Substitutions in a helical minibinder against an Actinoplanes Rieske domain protein

The starting design was a 78-residue minibinder that laid two helices against a site made mostly of loops on its target, a Rieske domain-containing protein from Actinoplanes.

Target sequence: MSGPDPVADAARAVRSQLDRLLPADQAAAAATELDAVLRRTDRGEATGPDLLAVLRRREPTRVAALSLLRGERAAAYRPLLGAALDVGGRYVCPRISCPETGDRLDDSEPVPRCPVHGVTMLRA

Starting binder sequence: PNIYAKLPEEFKEAIIEGLMNGIKEEKVPVETIEEYVDMYIDQFGKLILKNNGFEYTEENKEKLKKQVLEVIRKELRQ

Modelled complex:
């Protein structure tokens, strides 16, 4: 099992799935970028935000990372999502009865806006 | 203490934008604003209270409703 760093664990999981997430040329580029940052992380020279910056460059890897960090595949484990997304997370439209949702990996991303109503979303 | 005042600024912004956008787009009559805020608190009150460290009780819902209603009425007077 991976170390105690949930962001690094998510990055390694996304790394192993790049062929399924991206076209071949994009997968090769993402692999190179992730491997470089993961090696720096293993040496204590990079941090979770550095890994997230690579993961957010391409929507499929960003979505996969969000899913893993929310614990959608590890629903039995309570704290995983909270540890990785304490300041970001899941958002909902603040209009009554609007079903729109948004996501934020961390504070480096802007708070989502509802694509239907154009208003700042409410953190769930 | 004031529950609304203790919310993070981004949280307050989302509440006010959602209510004001809804009131404007749905043309909510001024005499029914309280009922509209009631509906809002019924839908979002649990999320607002629990995510910000407050118990989800009728007392806290009523406090939040009154506080949000006062802010909305002030915004509409402008």
């Amino acid at each position: 099992m991976s170390g105690p760093d949930p962001v690094a664990d998510a990055a390694r999981a996304v790394r192993s799935q790049l062929d399924r997430l991206l076209p071949a040329d994009q997968a090769a580029a993402a692999a190179t970028e992730l491997d470089a940052v993961l090696r720096r992380t293993d040496r204590g020279e990079a941090t979770g935000p550095d890994l997230l910056a690579v993961l957010r460059r391409r929507e499929p890897t960003r979505v996969a990372a969000l899913s893993l960090l929310r614990g959608e595949r590890a629903a039995a484990y309570r704290p995983l999502l909270g540890a990785a997304l304490d300041v970001g997370g899941r958002y909902v439209c603040p209009r009554i009865s609007c079903p729109e949702t948004g996501d934020r990996l961390d504070d480096s991303e802007p708070v989502p806006r509802c694509p239907v109503h154009g208003v700042t979303m409410l953190r769930a | 203490p004031n529950i609304y005042a203790k919310l993070p600024e981004e949280f307050k912004e989302a509440i006010i934008e959602g209510l004001m956008n809804g009131i404007k787009e749905e043309k909510v009559p001024v005499e029914t604003i309280e009922e509209y805020v009631d509906m809002y608190i019924d839908q979002f009150g649990k999320l607002i209270l629990k995510n910000n460290g407050f118990e989800y009780t009728e007392e806290n819902k009523e406090k939040l409703k009154k506080q949000v209603l006062e802010v909305i009425r002030k915004e509409l007077r402008q």

The binder's first helix ran along target residues Val119 to Arg123 and offered two glutamates to the target's Arg95. Its second helix covered the target loop from Pro94 to Ser97 and reached the C-terminal stretch from Leu122 to Ala124. All structures and binding effects described here were computed with a model, and none was measured. Each variant was built from and compared with the best design so far, called the template.

1. The first variant combined F11V, E13I, Y40E and N51F. In the binder, Phe11 had rested on the target's Leu122 and Arg123, Tyr40 had touched Ile96, Asn51 had hydrogen-bonded to the backbone of Arg123 and Ala124, and Glu13 had no steady partner. Computed binding fell sharply, and no reliable pose emerged. A charge beside Ile96 or the loss of the hydrogen-bonding side chain at position 51 could have been responsible, but the substitutions were not separated.

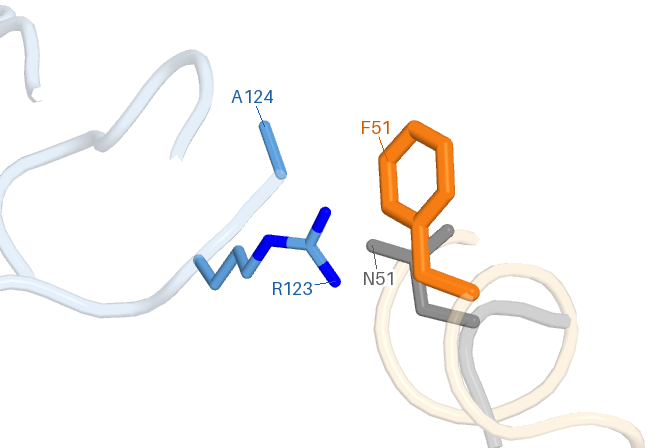
N51F overlaid on the template's pose near target Arg123 and Ala124, with the old side chain gray, the new one orange and target residues blue. Here and below, any dashes link polar atoms that lie close in one sampled model; the description keeps to bonds found in a majority of the models.

2. A14V, E25K, Y36F and N51S came next. Binder Ala14 had sat against target Leu122, Glu25 had formed a salt bridge with Arg95, Tyr36 had lain on Ile96, and Asn51 had held the C-terminal backbone. The set was predicted to destabilize the complex greatly, leaving the binder's placement uncertain. A lysine facing Arg95 was one plausible cause among several.

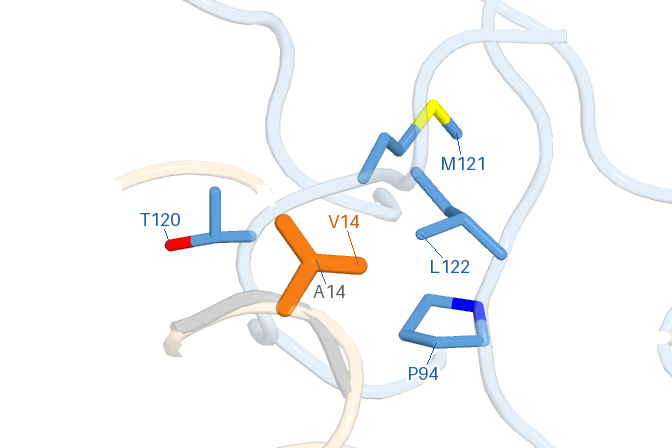
A14V overlaid on the template's pose, with target Pro94, Thr120, Met121 and Leu122.

3. Y36M alone replaced a binder ring that had packed against target Ile96. Computed binding went down steeply, again without a trustworthy pose. A flexible methionine may be a poor substitute for a broad, rigid ring, either in covering Ile96 or in bracing the binder's own helices.

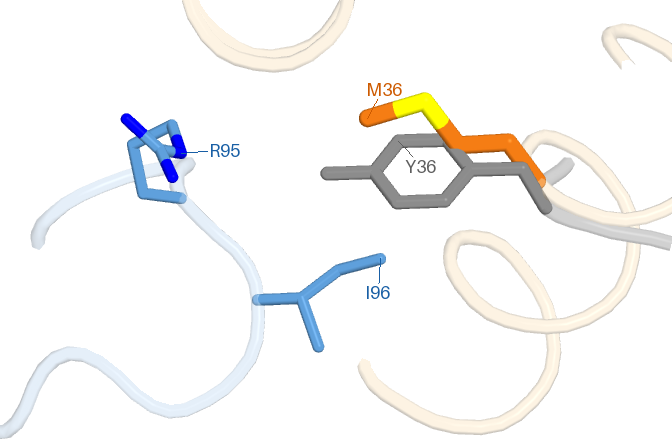
Y36M beside target Arg95 and Ile96.

4. N21D changed a binder asparagine that had hydrogen-bonded to target Arg95 and packed against both it and Val119. Computed binding went up, and this variant became the template. Aspartate kept the packing and formed a salt bridge with Arg95, while binder Glu10 gained a contact with Val111. The likely benefit was a charge complementary to the arginine, added with almost no change in shape.

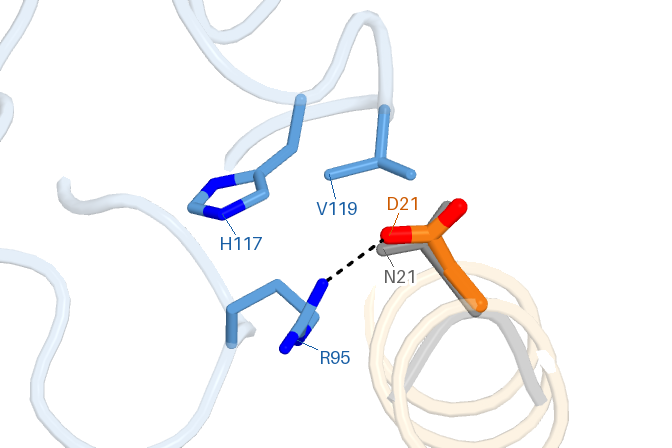
N21D with target Arg95, His117 and Val119.

5. E10D shortened a binder glutamate that, in the new template, touched target Val111 and paired with Arg104. Computed binding was essentially unchanged, so Glu10 stayed. Aspartate still reached Val111 but lost the salt bridge, suggesting that this peripheral ion pair contributed little.

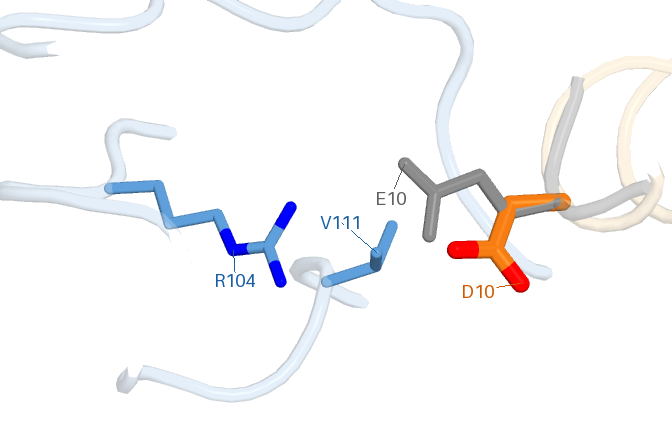
E10D with target Arg104 and Val111.

6. Y40F removed the hydroxyl from a binder tyrosine lying on target Ile96. The substitution was predicted to stabilize the complex and was carried forward. Phenylalanine touched Pro94 as well as Ile96, and neighboring binder Phe44 gained contacts with Val92 and Cys93. Without a polar group to accommodate, the helix probably settled more closely onto this largely nonpolar patch.

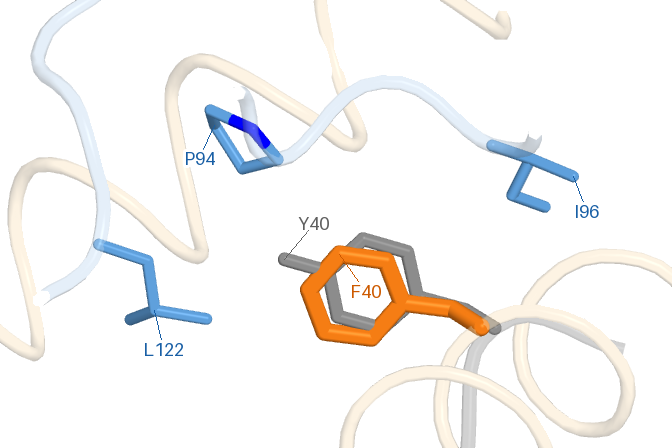
Y40F among target Pro94, Ile96 and Leu122.

7. P1M, F11A, L47M and N51S were introduced together. Binder Pro1 had made no lasting target contact, Phe11 had lain on Leu122 and Arg123, Leu47 had packed along Leu122 to Ala124, and Asn51 had bonded to the backbone of Arg123 and Ala124. Computed binding rose, and all four entered the template. Met47 additionally reached Val92, Ser51 preserved the backbone hydrogen bonds, Ala11 only grazed Leu122, and Met1 stayed clear of the target. No single substitution could be credited, although a ring at position 11 was evidently dispensable in this combination.

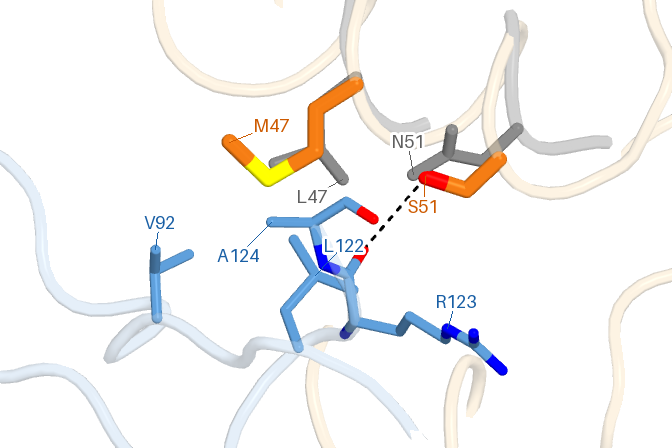
L47M and N51S with target Val92, Leu122, Arg123 and Ala124.

8. This variant carried Y4F, E13T, V30E and S51N. Binder Tyr4 and Val30 lay in loops with no steady target contact, Glu13 now touched Thr120, and Ser51 bonded to the C-terminal backbone. Computed binding held about level, and the template was retained. Thr13 and Asn51 made the same contacts as their predecessors, and the loop positions still made none. Either serine or asparagine thus seemed able to serve at position 51.

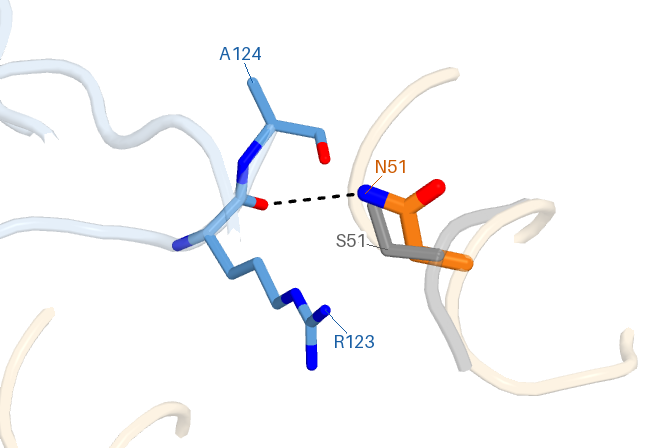
S51N beside target Arg123 and Ala124.

9. M47Q put a polar side chain of similar length where the binder's methionine had touched target Val92 and Leu122 to Ala124. The complex was predicted to be about as stable as before, and Met47 was kept. Glutamine gave up packing on Val92 and Arg123 but hydrogen-bonded to the Arg123 backbone, which may have offset the loss.

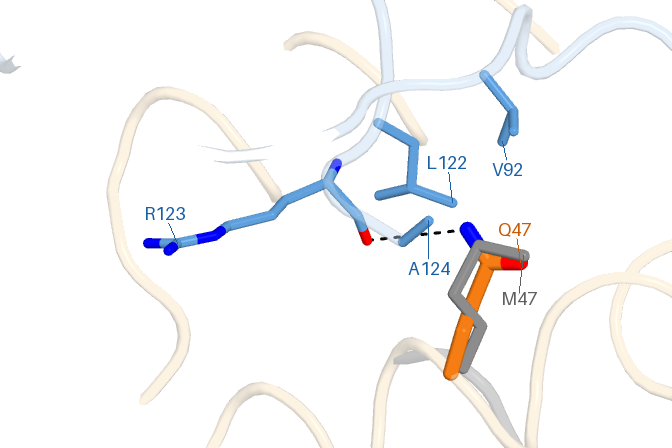
M47Q with target Val92, Leu122, Arg123 and Ala124.

10. E13D, D21N, E25K and M39F were tried as a group. Binder Glu13 had touched target Thr120, Asp21 and Glu25 had both paired with Arg95, and Met39 had rested on Ile96. A large drop in computed binding followed, with no dependable pose. Neutralizing one acid near Arg95 and reversing the charge of another offered a likely explanation, though the other substitutions may have contributed.

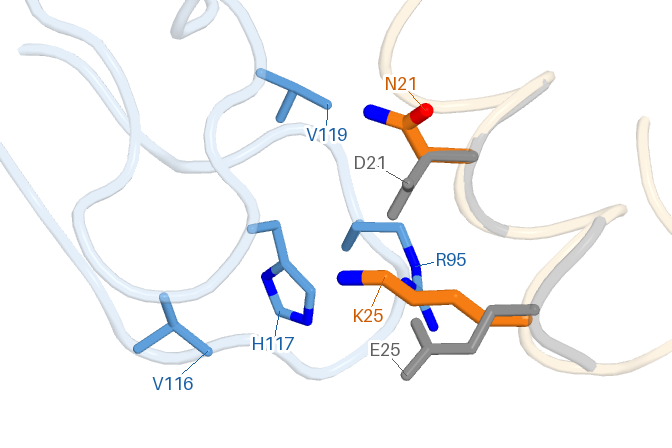
D21N and E25K overlaid on the template's pose, with target Arg95, Val116, His117 and Val119.

11. I48Y enlarged a binder residue that packed against target Leu122. It was predicted to destabilize the complex severely and was discarded. Tyrosine still touched Leu122, but binder Ser51 lost its hydrogen bond to the Ala124 backbone. The ring may have displaced the end of the helix, although so modest a change in contacts did not fully explain the size of the effect.

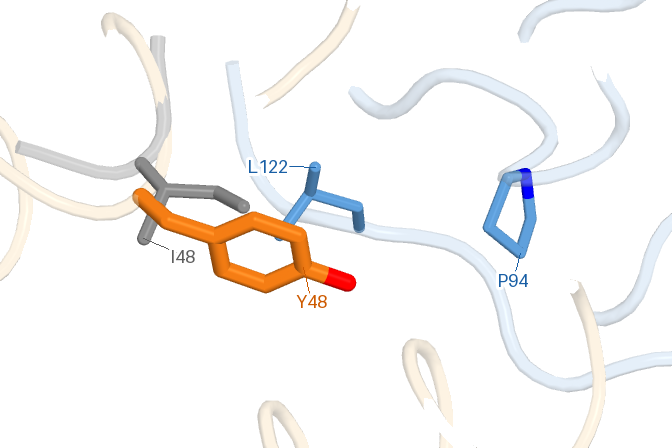
I48Y near target Pro94 and Leu122.

12. E26A removed another of the binder's salt bridges to target Arg95. Computed binding hardly moved, and the template kept Glu26. Alanine made no steady contact, so Asp21 and Glu25 presumably sufficed to complement the arginine.

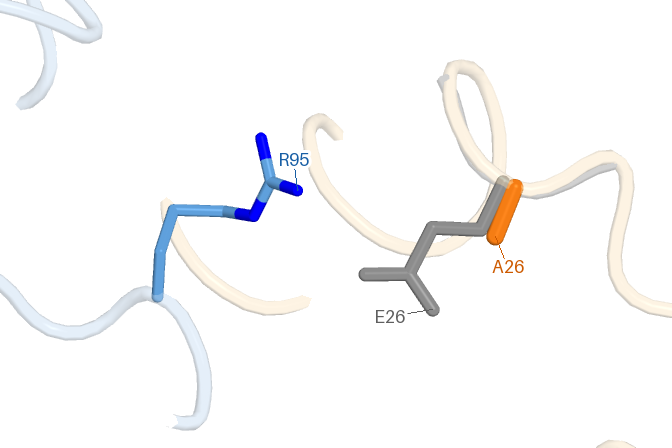
E26A near target Arg95.

13. Here the substitutions were A14E, E25A, E26V and M47K. Binder Ala14 had fitted against target Thr120 and Leu122, both glutamates had paired with Arg95, and Met47 had spanned Val92 and the C-terminal stretch. Computed binding plunged, and the binder could not be placed with confidence. The variant took two acids away from Arg95 and put charges beside Leu122, and either could have been costly.

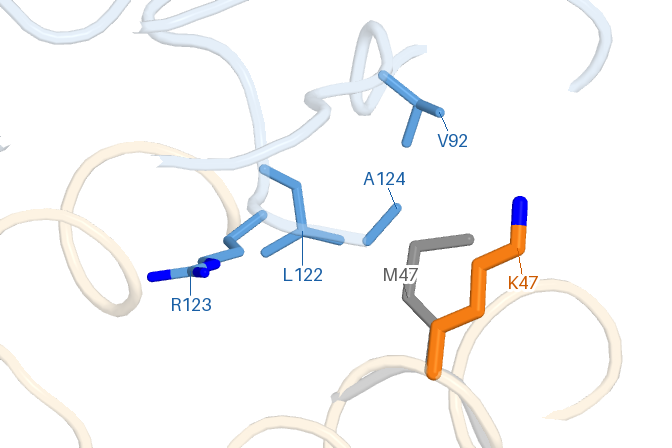
M47K overlaid on the template's pose, with target Val92, Leu122, Arg123 and Ala124.

14. E13V, A14K, Y36W and F40L altered both helices. Binder Glu13 had contacted target Thr120, Ala14 had met Thr120 and Leu122, Tyr36 had covered Ile96, and Phe40 had lain on Pro94. Together they were predicted to be strongly destabilizing, and no convincing pose was found. Lysine may have been too large for position 14, but the simultaneous reshaping of two aromatic contacts left the cause open.

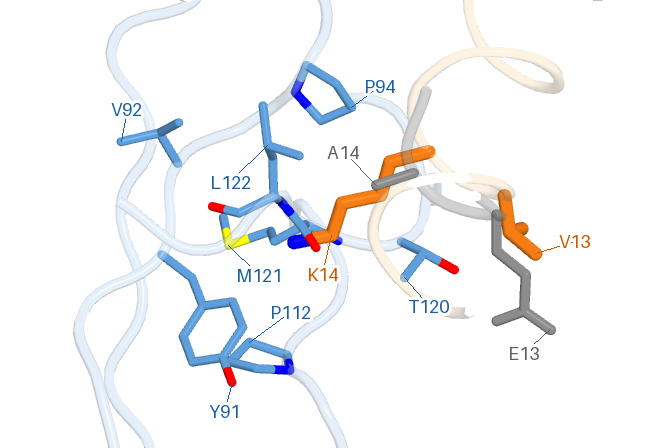
A14K and E13V overlaid on the template's pose, with target residues including Pro94, Thr120, Met121 and Leu122.

15. A14V, now on its own, added two methyl groups where the binder's alanine met target Thr120 and Leu122. Computed binding went down, so alanine remained. Valine also reached Pro94 and Met121, but binder Glu10 lost Val111, Glu13 lost Thr120, and Met47 lost Arg123. The branched side chain probably acted as a wedge, gaining local contacts while lifting other parts of the binder away.

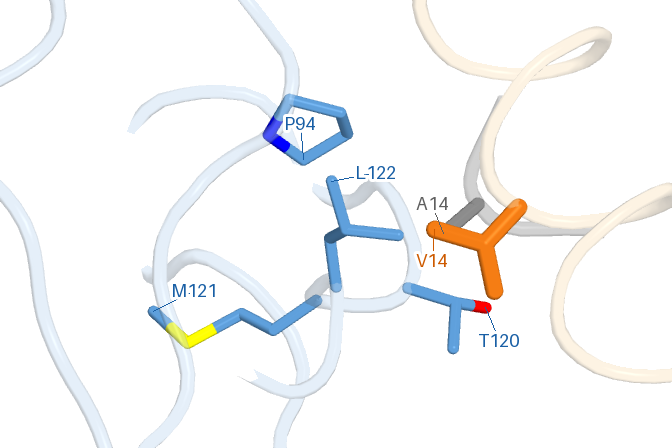
A14V among target Pro94, Thr120, Met121 and Leu122.

16. E17R reversed the charge of a binder glutamate that had paired with target Arg113, packed on Val119, and hydrogen-bonded to the side chain and backbone of Thr120. The substitution was predicted to destabilize the complex and was not kept. Arginine retained only the Val119 contact, and although binder Ala14 gained Pro94, Asp21 lost its hold on Arg95 and Val119. Repulsion from Arg113 and the missing hydrogen bonds probably shifted the first helix.

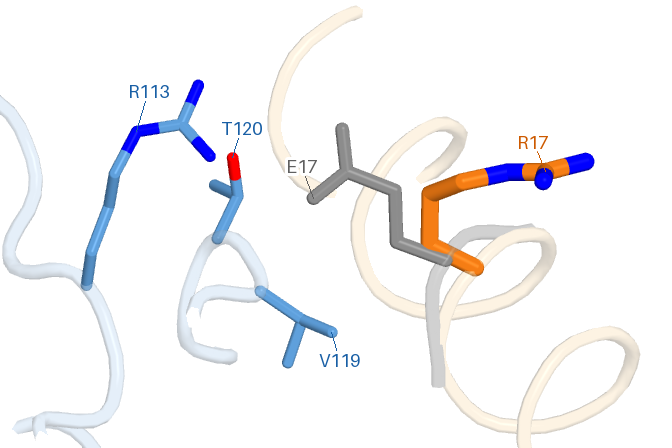
E17R with target Arg113, Val119 and Thr120.

The best design was variant 7, which differed from the start by P1M, F11A, N21D, Y40F, L47M and N51S. Its computed binding was far stronger than that of the starting design, and its interface was predicted with confidence.

Final binder sequence: MNIYAKLPEEAKEAIIEGLMDGIKEEKVPVETIEEYVDMFIDQFGKMILKSNGFEYTEENKEKLKKQVLEVIRKELRQ

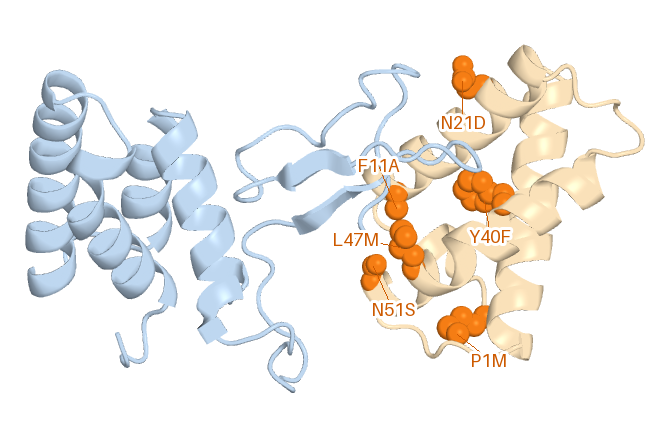
The final complex, with the target pale blue, the binder pale orange and side chains that differ from the start as orange spheres.

On the binder's first helix, the predictions favored acids facing the target's arginines: Glu17 toward Arg113 and Thr120, and Asp21 toward Arg95. Glu25 also paired with Arg95 but was never changed alone, while the salt bridges from Glu10 and Glu26 each appeared dispensable. Position 14 did best with a small alanine against Thr120 and Leu122.

On the second helix, the predictions favored aromatic cover for the target's Val92 to Ile96 segment, with Tyr36 on Ile96 and phenylalanine rather than tyrosine at position 40. Phe44 spanned this patch and Leu122 but was never varied. Toward the target's C terminus, methionine or glutamine suited position 47, isoleucine suited 48, and serine or asparagine at 51 supplied backbone hydrogen bonds. The changes to avoid, by these calculations, were positive charge facing the target's arginines, extra bulk at positions 14 and 48, and loss of the ring at position 36.